User: What surface does this nanobody cover on its target, O-glycoside alpha-1,2-mannosyltransferase homolog 6 (omh6) from Schizosaccharomyces pombe?

Target: MYFLILFSSNAELGEVLRTMRSVEDRFNKRFHYPWTFYGMDEFTEYFMSTTSTIASGHCEYGTKGITYTNHLQFILTISYLVHWDLSQVKPLVENNRLYQQRADALAQENLSYVYSPLFHSFQDWVVRSLLYHPQLEYDYVWRIEPGLKLVCEEKKDIFSTFKDSDIVFTNHVCERKHSGIYAMEEAIEEYKILNTQGDFSNIWVYSNNYTYCKYWPFNEILSLKQIRHNQTYTNLINYLLGSGGTYYHRWTESDILSAAFGVLRARANHMESVGFFLNDDVHYCPETIPYTGRCACL

Starting nanobody: EVQLLESGGGEVQPGGSLRLSCAASGFTFSHYYISWYRQAPGKQREWVSTITSGGNTNYAESVKGRFTISRDNAKNTLYLQMSSLRAEDTAVYYCARDTPYFGELSYRSYDYWGQGTLVTVKP

Co-folded model of the target and the binder:
Amino acid sequence: MYFLILFSSNAELGEVLRTMRSVEDRFNKRFHYPWTFYGMDEFTEYFMSTTSTIASGHCEYGTKGITYTNHLQFILTISYLVHWDLSQVKPLVENNRLYQQRADALAQENLSYVYSPLFHSFQDWVVRSLLYHPQLEYDYVWRIEPGLKLVCEEKKDIFSTFKDSDIVFTNHVCERKHSGIYAMEEAIEEYKILNTQGDFSNIWVYSNNYTYCKYWPFNEILSLKQIRHNQTYTNLINYLLGSGGTYYHRWTESDILSAAFGVLRARANHMESVGFFLNDDVHYCPETIPYTGRCACL
Amino acid sequence: EVQLLESGGGEVQPGGSLRLSCAASGFTFSHYYISWYRQAPGKQREWVSTITSGGNTNYAESVKGRFTISRDNAKNTLYLQMSSLRAEDTAVYYCARDTPYFGELSYRSYDYWGQGTLVTVKP
Repeated sequence: MYFLILFSSNAELGEVLRTMRSVEDRFNKRFHYPWTFYGMDEFTEYFMSTTSTIASGHCEYGTKGITYTNHLQFILTISYLVHWDLSQVKPLVENNRLYQQRADALAQENLSYVYSPLFHSFQDWVVRSLLYHPQLEYDYVWRIEPGLKLVCEEKKDIFSTFKDSDIVFTNHVCERKHSGIYAMEEAIEEYKILNTQGDFSNIWVYSNNYTYCKYWPFNEILSLKQIRHNQTYTNLINYLLGSGGTYYHRWTESDILSAAFGVLRARANHMESVGFFLNDDVHYCPETIPYTGRCACL
Repeated sequence: EVQLLESGGGEVQPGGSLRLSCAASGFTFSHYYISWYRQAPGKQREWVSTITSGGNTNYAESVKGRFTISRDNAKNTLYLQMSSLRAEDTAVYYCARDTPYFGELSYRSYDYWGQGTLVTVKP
């Protein structure tokens, strides 16, 4: 089963509606896949009524008030948040000398949000939700960022085209390695030593001593079947989460997921036939543009 | 350009109250989470409170029950009402734009800080 997912907030409703109109007009009006909205705040009735009116498929809203009762299976130092607020994660950051020392060091490397428990807890929450959120019990998810628009009509079913992939990506993003990224690489090398039976590969799509490239997370298809139900994936991702690296090393969810896909030799395919743009800043044009696709690729 | 301007700091006796303000400009204030941070002399910067775009509030344990964060989206202004002030609350208080943003693009991951306003609680 396939579905469309948006990580969003009530404040982004305008961009969400523009994205949904584009995706519905150019793709989903023919396929009626469900939409799942996932956010830190409770969605308002206005958000839910306006988005559900546009959707051609069923809408689900994954916020507080979902009955998340699996905390016993996942009793670690970090549990799922029942409410999307920072008070439930503050024991990880408040009066935590290691957290504060690492935040100061990372600030000297010109990283943003190094002091923000909101940013750190959100990165952790996204990854844990992909693993464990009870509303995400589908085989595949298409992750779509608010502000994304399709360049062409997509008459073929995008999901069936890529059904055997672990990840379907559109682009790579390359960044300078910060001290937190070196810490992730070190943690993964330790993981490999502890798990000598694994078939492991390079961590990143590309890297050198100073730069790493990872899958861009804002227009991708993920196999939740692999992420949730393959113990090889769940073991590595839980090892990374259990280190607290989103808090202590400012790891992002795309750092964790891209590293796991790289190390575990994920079956990655390029979404080369599907053009998109995100706001005015980023876009991808397919190499072949069909005459009948009503395309706006420049 | 993004600007955050704190005001309302000053000297106060233990047990007293102050109200801090943060005037925001250069971005759509109602779309962002905004946070208060503080830094005491010789100490590391620490989180105090956050208010979400939807109005939900969060507090550090050290200030819970004594501080109240609020926002007025019509005036693009963030507030921190501080009461029952203690000597350990002495710090420079900063407002910072935080993000409800669920993705990461390098040009949208920048945080922005105000200049700070000094709060002194006399011993």

Expert: It covers a mixture of loops and helices. The binder's framework lies against target L86, Y115 and P117, CDR1 and CDR2 meet target D41, and CDR3 reaches from target Y113 to E145 and F218. Numbering is sequential along each chain, not by an antibody scheme. Every structure and outcome here is computed, with no binding measured.

User: The starting design is our incumbent, the one to beat. Its R97 grazes target Y113, and its L105 rests on target F218. What do the CDR3 substitutions R97→A and L105→F do?

Expert: This candidate is predicted to bind far worse. The pose shifts, A97 has no stable contact, and F105 lies against target W216. Neither substitution can be blamed separately.

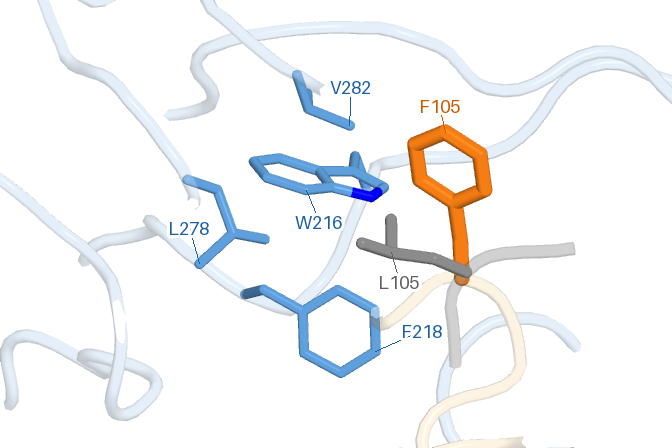
L105→F near target W216, F218, L278 and V282, with the old side chain gray, the new orange and target residues blue. The close-ups each come from a single predicted structure, whose polar contacts are dashed; the text counts only contacts that most of the models share.

User: What about R97→A with Y107→W? Binder Y107, also in CDR3, has no consistent target partner.

Expert: That is a large predicted loss. The model cannot place the binder reliably, so there are no contacts to interpret.

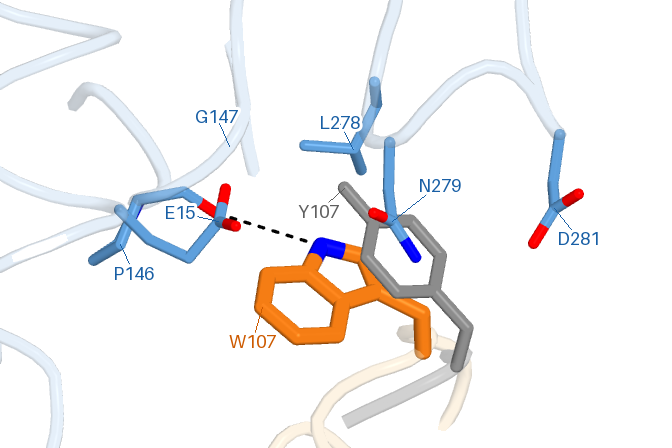
Y107→W near target E15, P146 and D281, with the old binder overlaid on the new pose.

User: And R97→A with L105→W, replacing the leucine against target F218?

Expert: It is far less likely to bind, by the model, and again the placement is uncertain. The shared R97→A is the suspect. The arginine may support CDR3's shape despite its faint target contact.

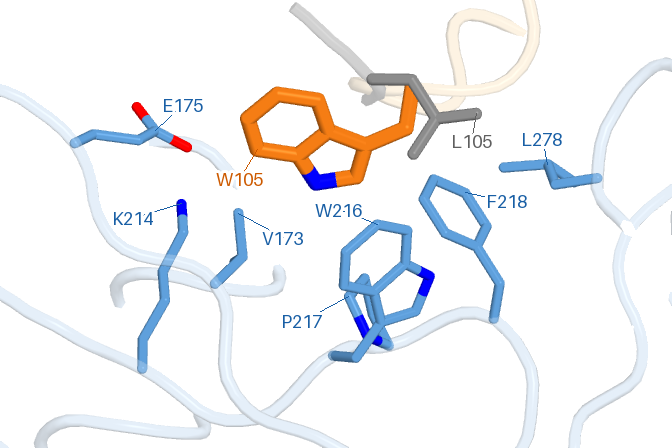
L105→W near target E175, W216 and F218.

User: Suppose L105→W comes instead with Y110→F, where the CDR3 tyrosine brushes target S112 and Y113?

Expert: Predicted binding is about unchanged, so the incumbent stays. W105 meets target W216, L278, N279 and H283, while F110 contacts target S112 and makes a backbone hydrogen bond to Y113. Other CDR3 contacts disappear, perhaps offsetting these. Tryptophan is tolerated here, strengthening the suspicion about R97→A.

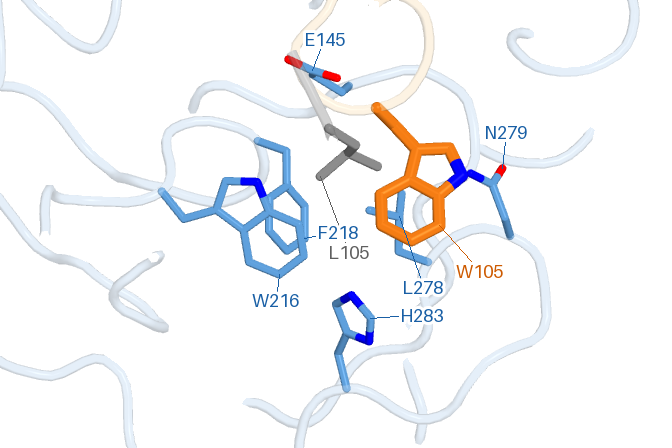
L105→W among target W216, L278, N279 and H283.

User: How does R97→A fare with S106→G, at a CDR3 serine with no lasting target contact?

Expert: It is probably a predicted loss. G106 skims target Y113, A97 has no steady partner, and binder D111 stops resting against target S112. Every candidate with R97→A has trailed the start, although none isolates it.

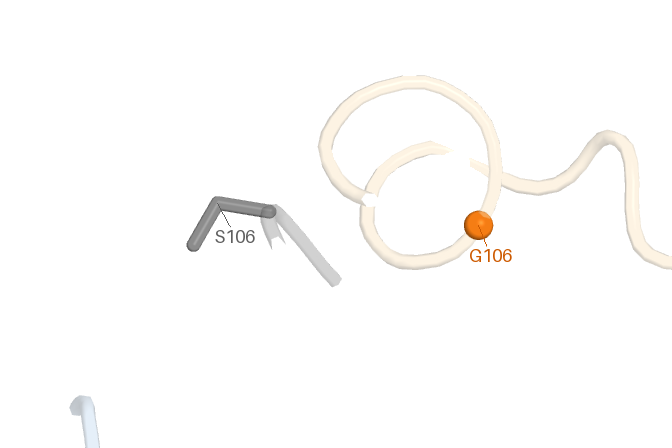
S106→G, with the old binder overlaid on the new pose and no target residue close enough to draw.

User: Consider N58→Y, E104→Y, L105→K, S109→G and Y110→S together. In CDR2, N58 grazes target D85 and L86. In CDR3, E104 contacts target F218 and hydrogen-bonds to S254, near the like-charged E175. Binder L105 rests on target F218, binder S109's backbone bonds to target S112, and binder Y110 brushes target S112 and Y113.

Expert: This candidate is predicted to bind better and becomes the incumbent. Y104 nestles among target E145, W216, F218, L278, D281 and V282, with a backbone hydrogen bond to E145. K105 forms a salt bridge with target E15, Y58 leans on target L86, and binder Y107 gains a hydrogen bond to target E175. G109 and S110 make only glancing contacts.

Replacing a repelled acid with an aromatic ring and adding a positive charge plausibly suits this acidic, partly hydrophobic region, though no single substitution can take the credit.

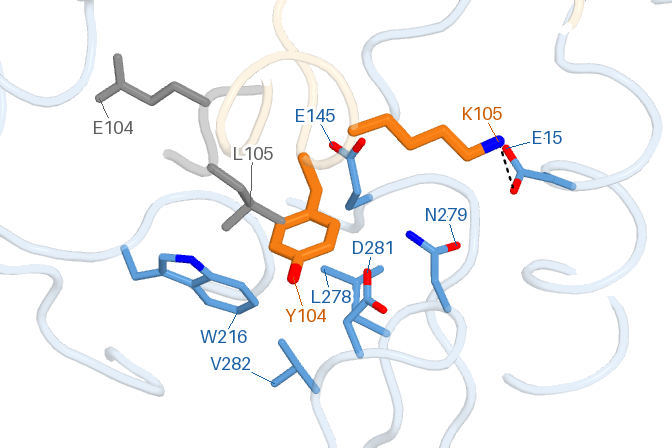
E104→Y and L105→K near target E15, E145, W216 and D281, with the old binder overlaid on the new pose.

User: From there, what about T50→V, Y58→N and A96→T? Y58 leans on target L86, while T50 in CDR2 and A96 at CDR3's base lack stable contacts.

Expert: They are predicted to diminish binding slightly and are not kept. V50 meets target W84, as do binder Y33 and T52, but N58 only skims target W84, D85 and L86. Looser packing there may outweigh the additions.

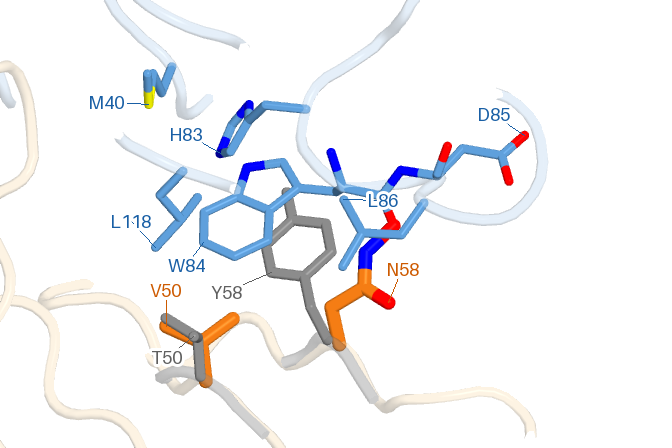
Y58→N and T50→V near target W84, D85, L86 and L118.

User: And S110→K alone, where the serine lightly touches target S112 and Y113?

Expert: A slight predicted gain makes this the incumbent. K110 touches the same residues just as lightly, but neighboring binder D111 gains a hydrogen bond to target S112, so the benefit may be indirect.

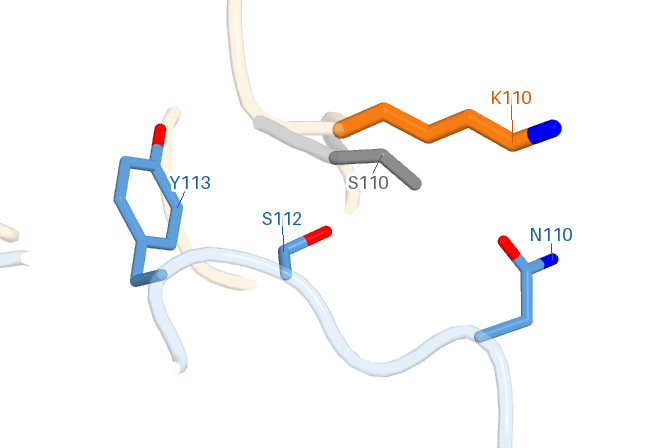
S110→K near target N110, S112 and Y113.

User: What happens with T50→V, Y58→G and K110→S? In this incumbent, neither T50 nor Y58 holds a steady contact, and K110 grazes target S112 and Y113.

Expert: Predicted binding stays about level, and the incumbent remains. V50 brushes target L118, G58 has no stable partner, and S110 keeps the light contacts, while binder D111 loses its bond to target S112. The ring at binder position 58 appears dispensable here.

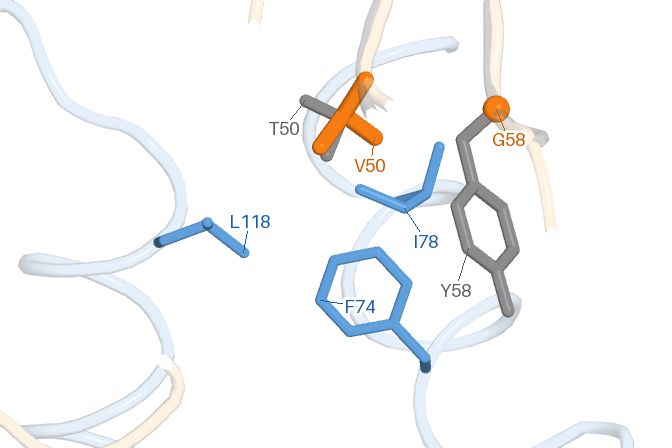
Y58→G and T50→V with target F74, I78 and L118, the old binder overlaid on the new pose.

User: How about T50→V, Y58→N and A96→V, all at positions without firm target contacts?

Expert: There is no clear predicted change, so none is kept. In a shifted pose, V50 and N58 meet target W84, and N58 also reaches target I66. Binder Y101 loses contact with target F7 and S8, so gains and losses may cancel.

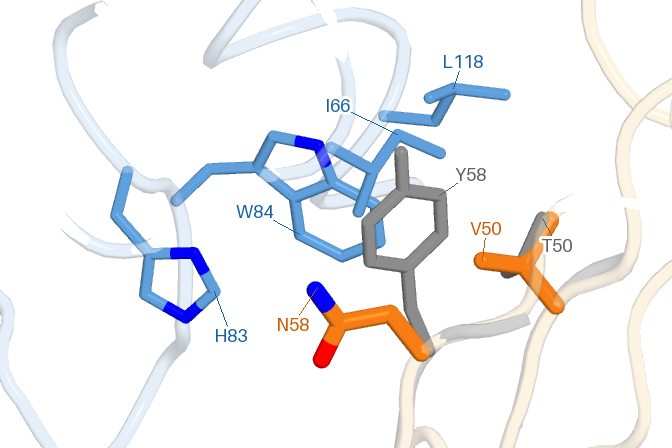
Y58→N and T50→V near target I66 and W84, with the old binder overlaid on the new pose.

User: And Y58→N with I34→M in CDR1? Neither old residue consistently touches the target.

Expert: The model predicts a rough tie, leaving the incumbent in place. N58 rests against target L86, and M34 finds no steady partner. Binder T52 gains a hydrogen bond to target D41 while binder D111 loses one to target S112, possibly an even trade.

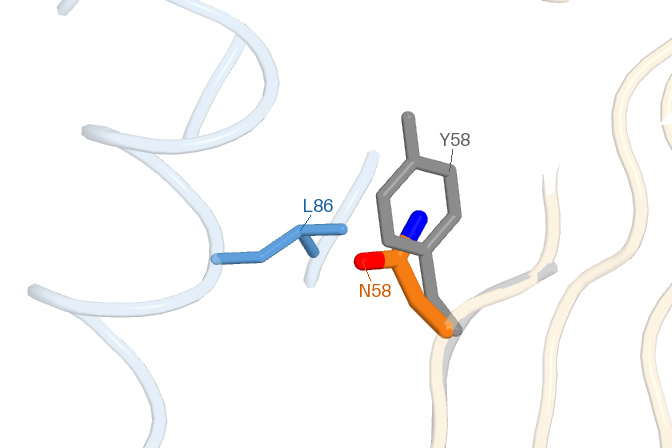
Y58→N beside target L86, with the old binder overlaid on the new pose.

User: In CDR3, D111 lies against target S112 and Y113, hydrogen-bonding to the serine and to the tyrosine's backbone. What does D111→E do?

Expert: It is predicted to bind about equally well and is not adopted. The longer acid keeps the packing and the backbone bond but loses the bond to target S112, suggesting that bond is not essential.

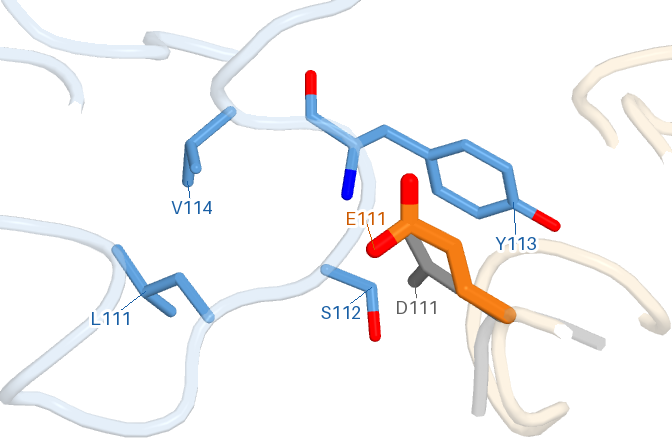
D111→E beside target L111, S112, Y113 and V114.

User: What if D111→E, at that same contact with target S112 and Y113, joins T50→V and Y58→N at the unengaged CDR2 positions?

Expert: Together they are predicted to boost binding, giving a new incumbent. E111 keeps its packing and hydrogen bond with target Y113, V50 brushes target L118, and N58 skims target W84, L86 and K90. Binder K105 regains its salt bridge to target E15, absent in the previous incumbent. That may help, but the local contacts do not explain why this combination gains when related candidates do not.

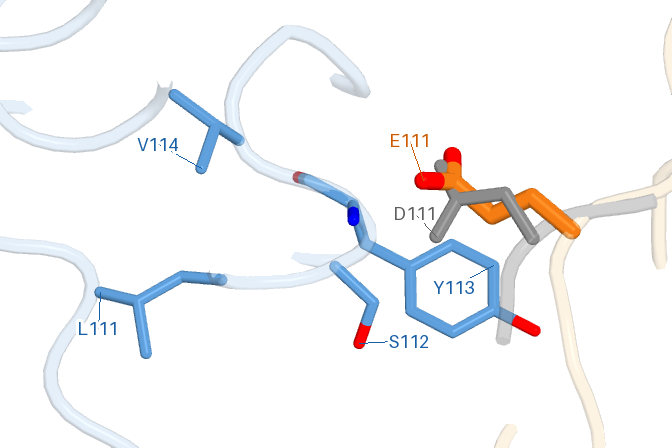
D111→E near target residues L111 through V114.

User: What about N58→W and Y104→F? N58 has those faint contacts, while Y104 sits against target W216, F218 and their neighbors and hydrogen-bonds to target D281.

Expert: The pair is predicted to bind worse and is dropped. F104 keeps the packing and the backbone bond to target E145 but lacks the hydroxyl to bond with target D281. W58 bonds to target D85 and contacts L86 and S87, yet the pose shifts and binder Y33 loses target D41. The missing hydroxyl, the bulky tryptophan or both could be responsible.

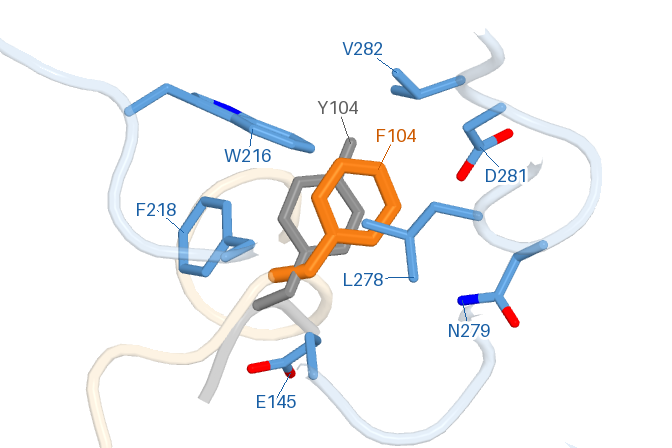
Y104→F among target E145, W216, F218 and D281.

User: And G103→S, K110→S and E111→D in CDR3? G103 grazes target E145 and F218, K110 grazes target Y113, and E111 bonds to that tyrosine's backbone.

Expert: This candidate is less likely to bind, by the model. S103 and S110 make only light contacts, and D111 keeps the backbone bond while also meeting target S112. The pose shifts, however, breaking hydrogen bonds from binder Y33 to target D41 and binder Q44 to target Y115. Glycine may permit a loop shape that serine disfavors, but its effect is not isolated.

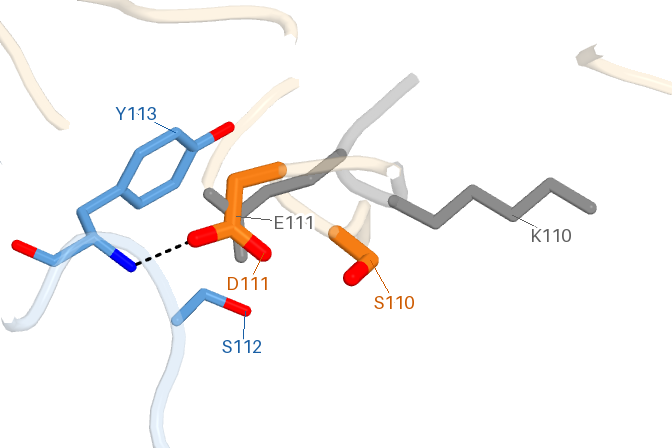
E111→D and K110→S beside target S112 and Y113.

User: Which design is best overall?

Expert: The incumbent carrying T50→V, E104→Y, L105→K, S109→G, Y110→K and D111→E, with position 58 back to asparagine. It is predicted to bind far better than the start, and its interface is modelled with confidence.

Final nanobody: EVQLLESGGGEVQPGGSLRLSCAASGFTFSHYYISWYRQAPGKQREWVSVITSGGNTNYAESVKGRFTISRDNAKNTLYLQMSSLRAEDTAVYYCARDTPYFGYKSYRGKEYWGQGTLVTVKP

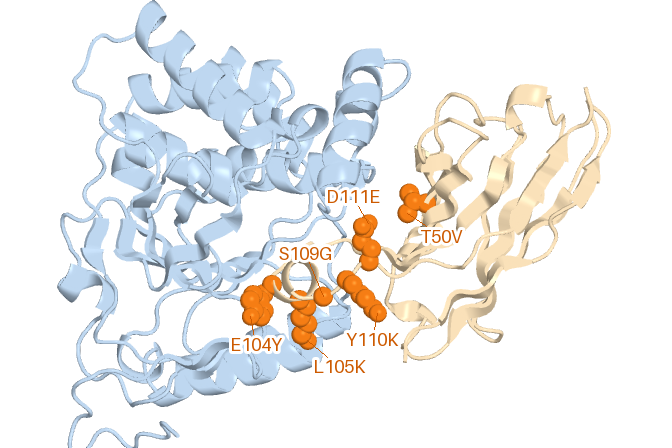
The whole final complex, with the target pale blue, the binder pale orange and side chains that differ from the start as orange spheres.

User: What does this target want from a binder?

Expert: The predictions favor an aromatic CDR3 with well-placed polar groups. Binder Y101 hydrogen-bonds to target E145 and the backbone of F7, and binder F102 lies against target Y113, L118, F119 and F122. Binder Y104 fills the patch around target W216 and F218 while bonding to D281. Lysine at binder position 105 complements target E15, and an acid at binder position 111 holds the backbone of target Y113.

Outside CDR3, binder Y33 engages target D41, framework Y37, Q44 and R45 gather around target Y115, and framework W47 covers target L86 and P117. Binder position 58 accepts several side chains.

The predictions disfavor candidates with R97→A and, more tentatively, an acid at binder position 104, Y104→F with N58→W, or G103→S with K110→S and E111→D. They also favor judging substitutions in combination, since extra contacts at one position can come with losses elsewhere.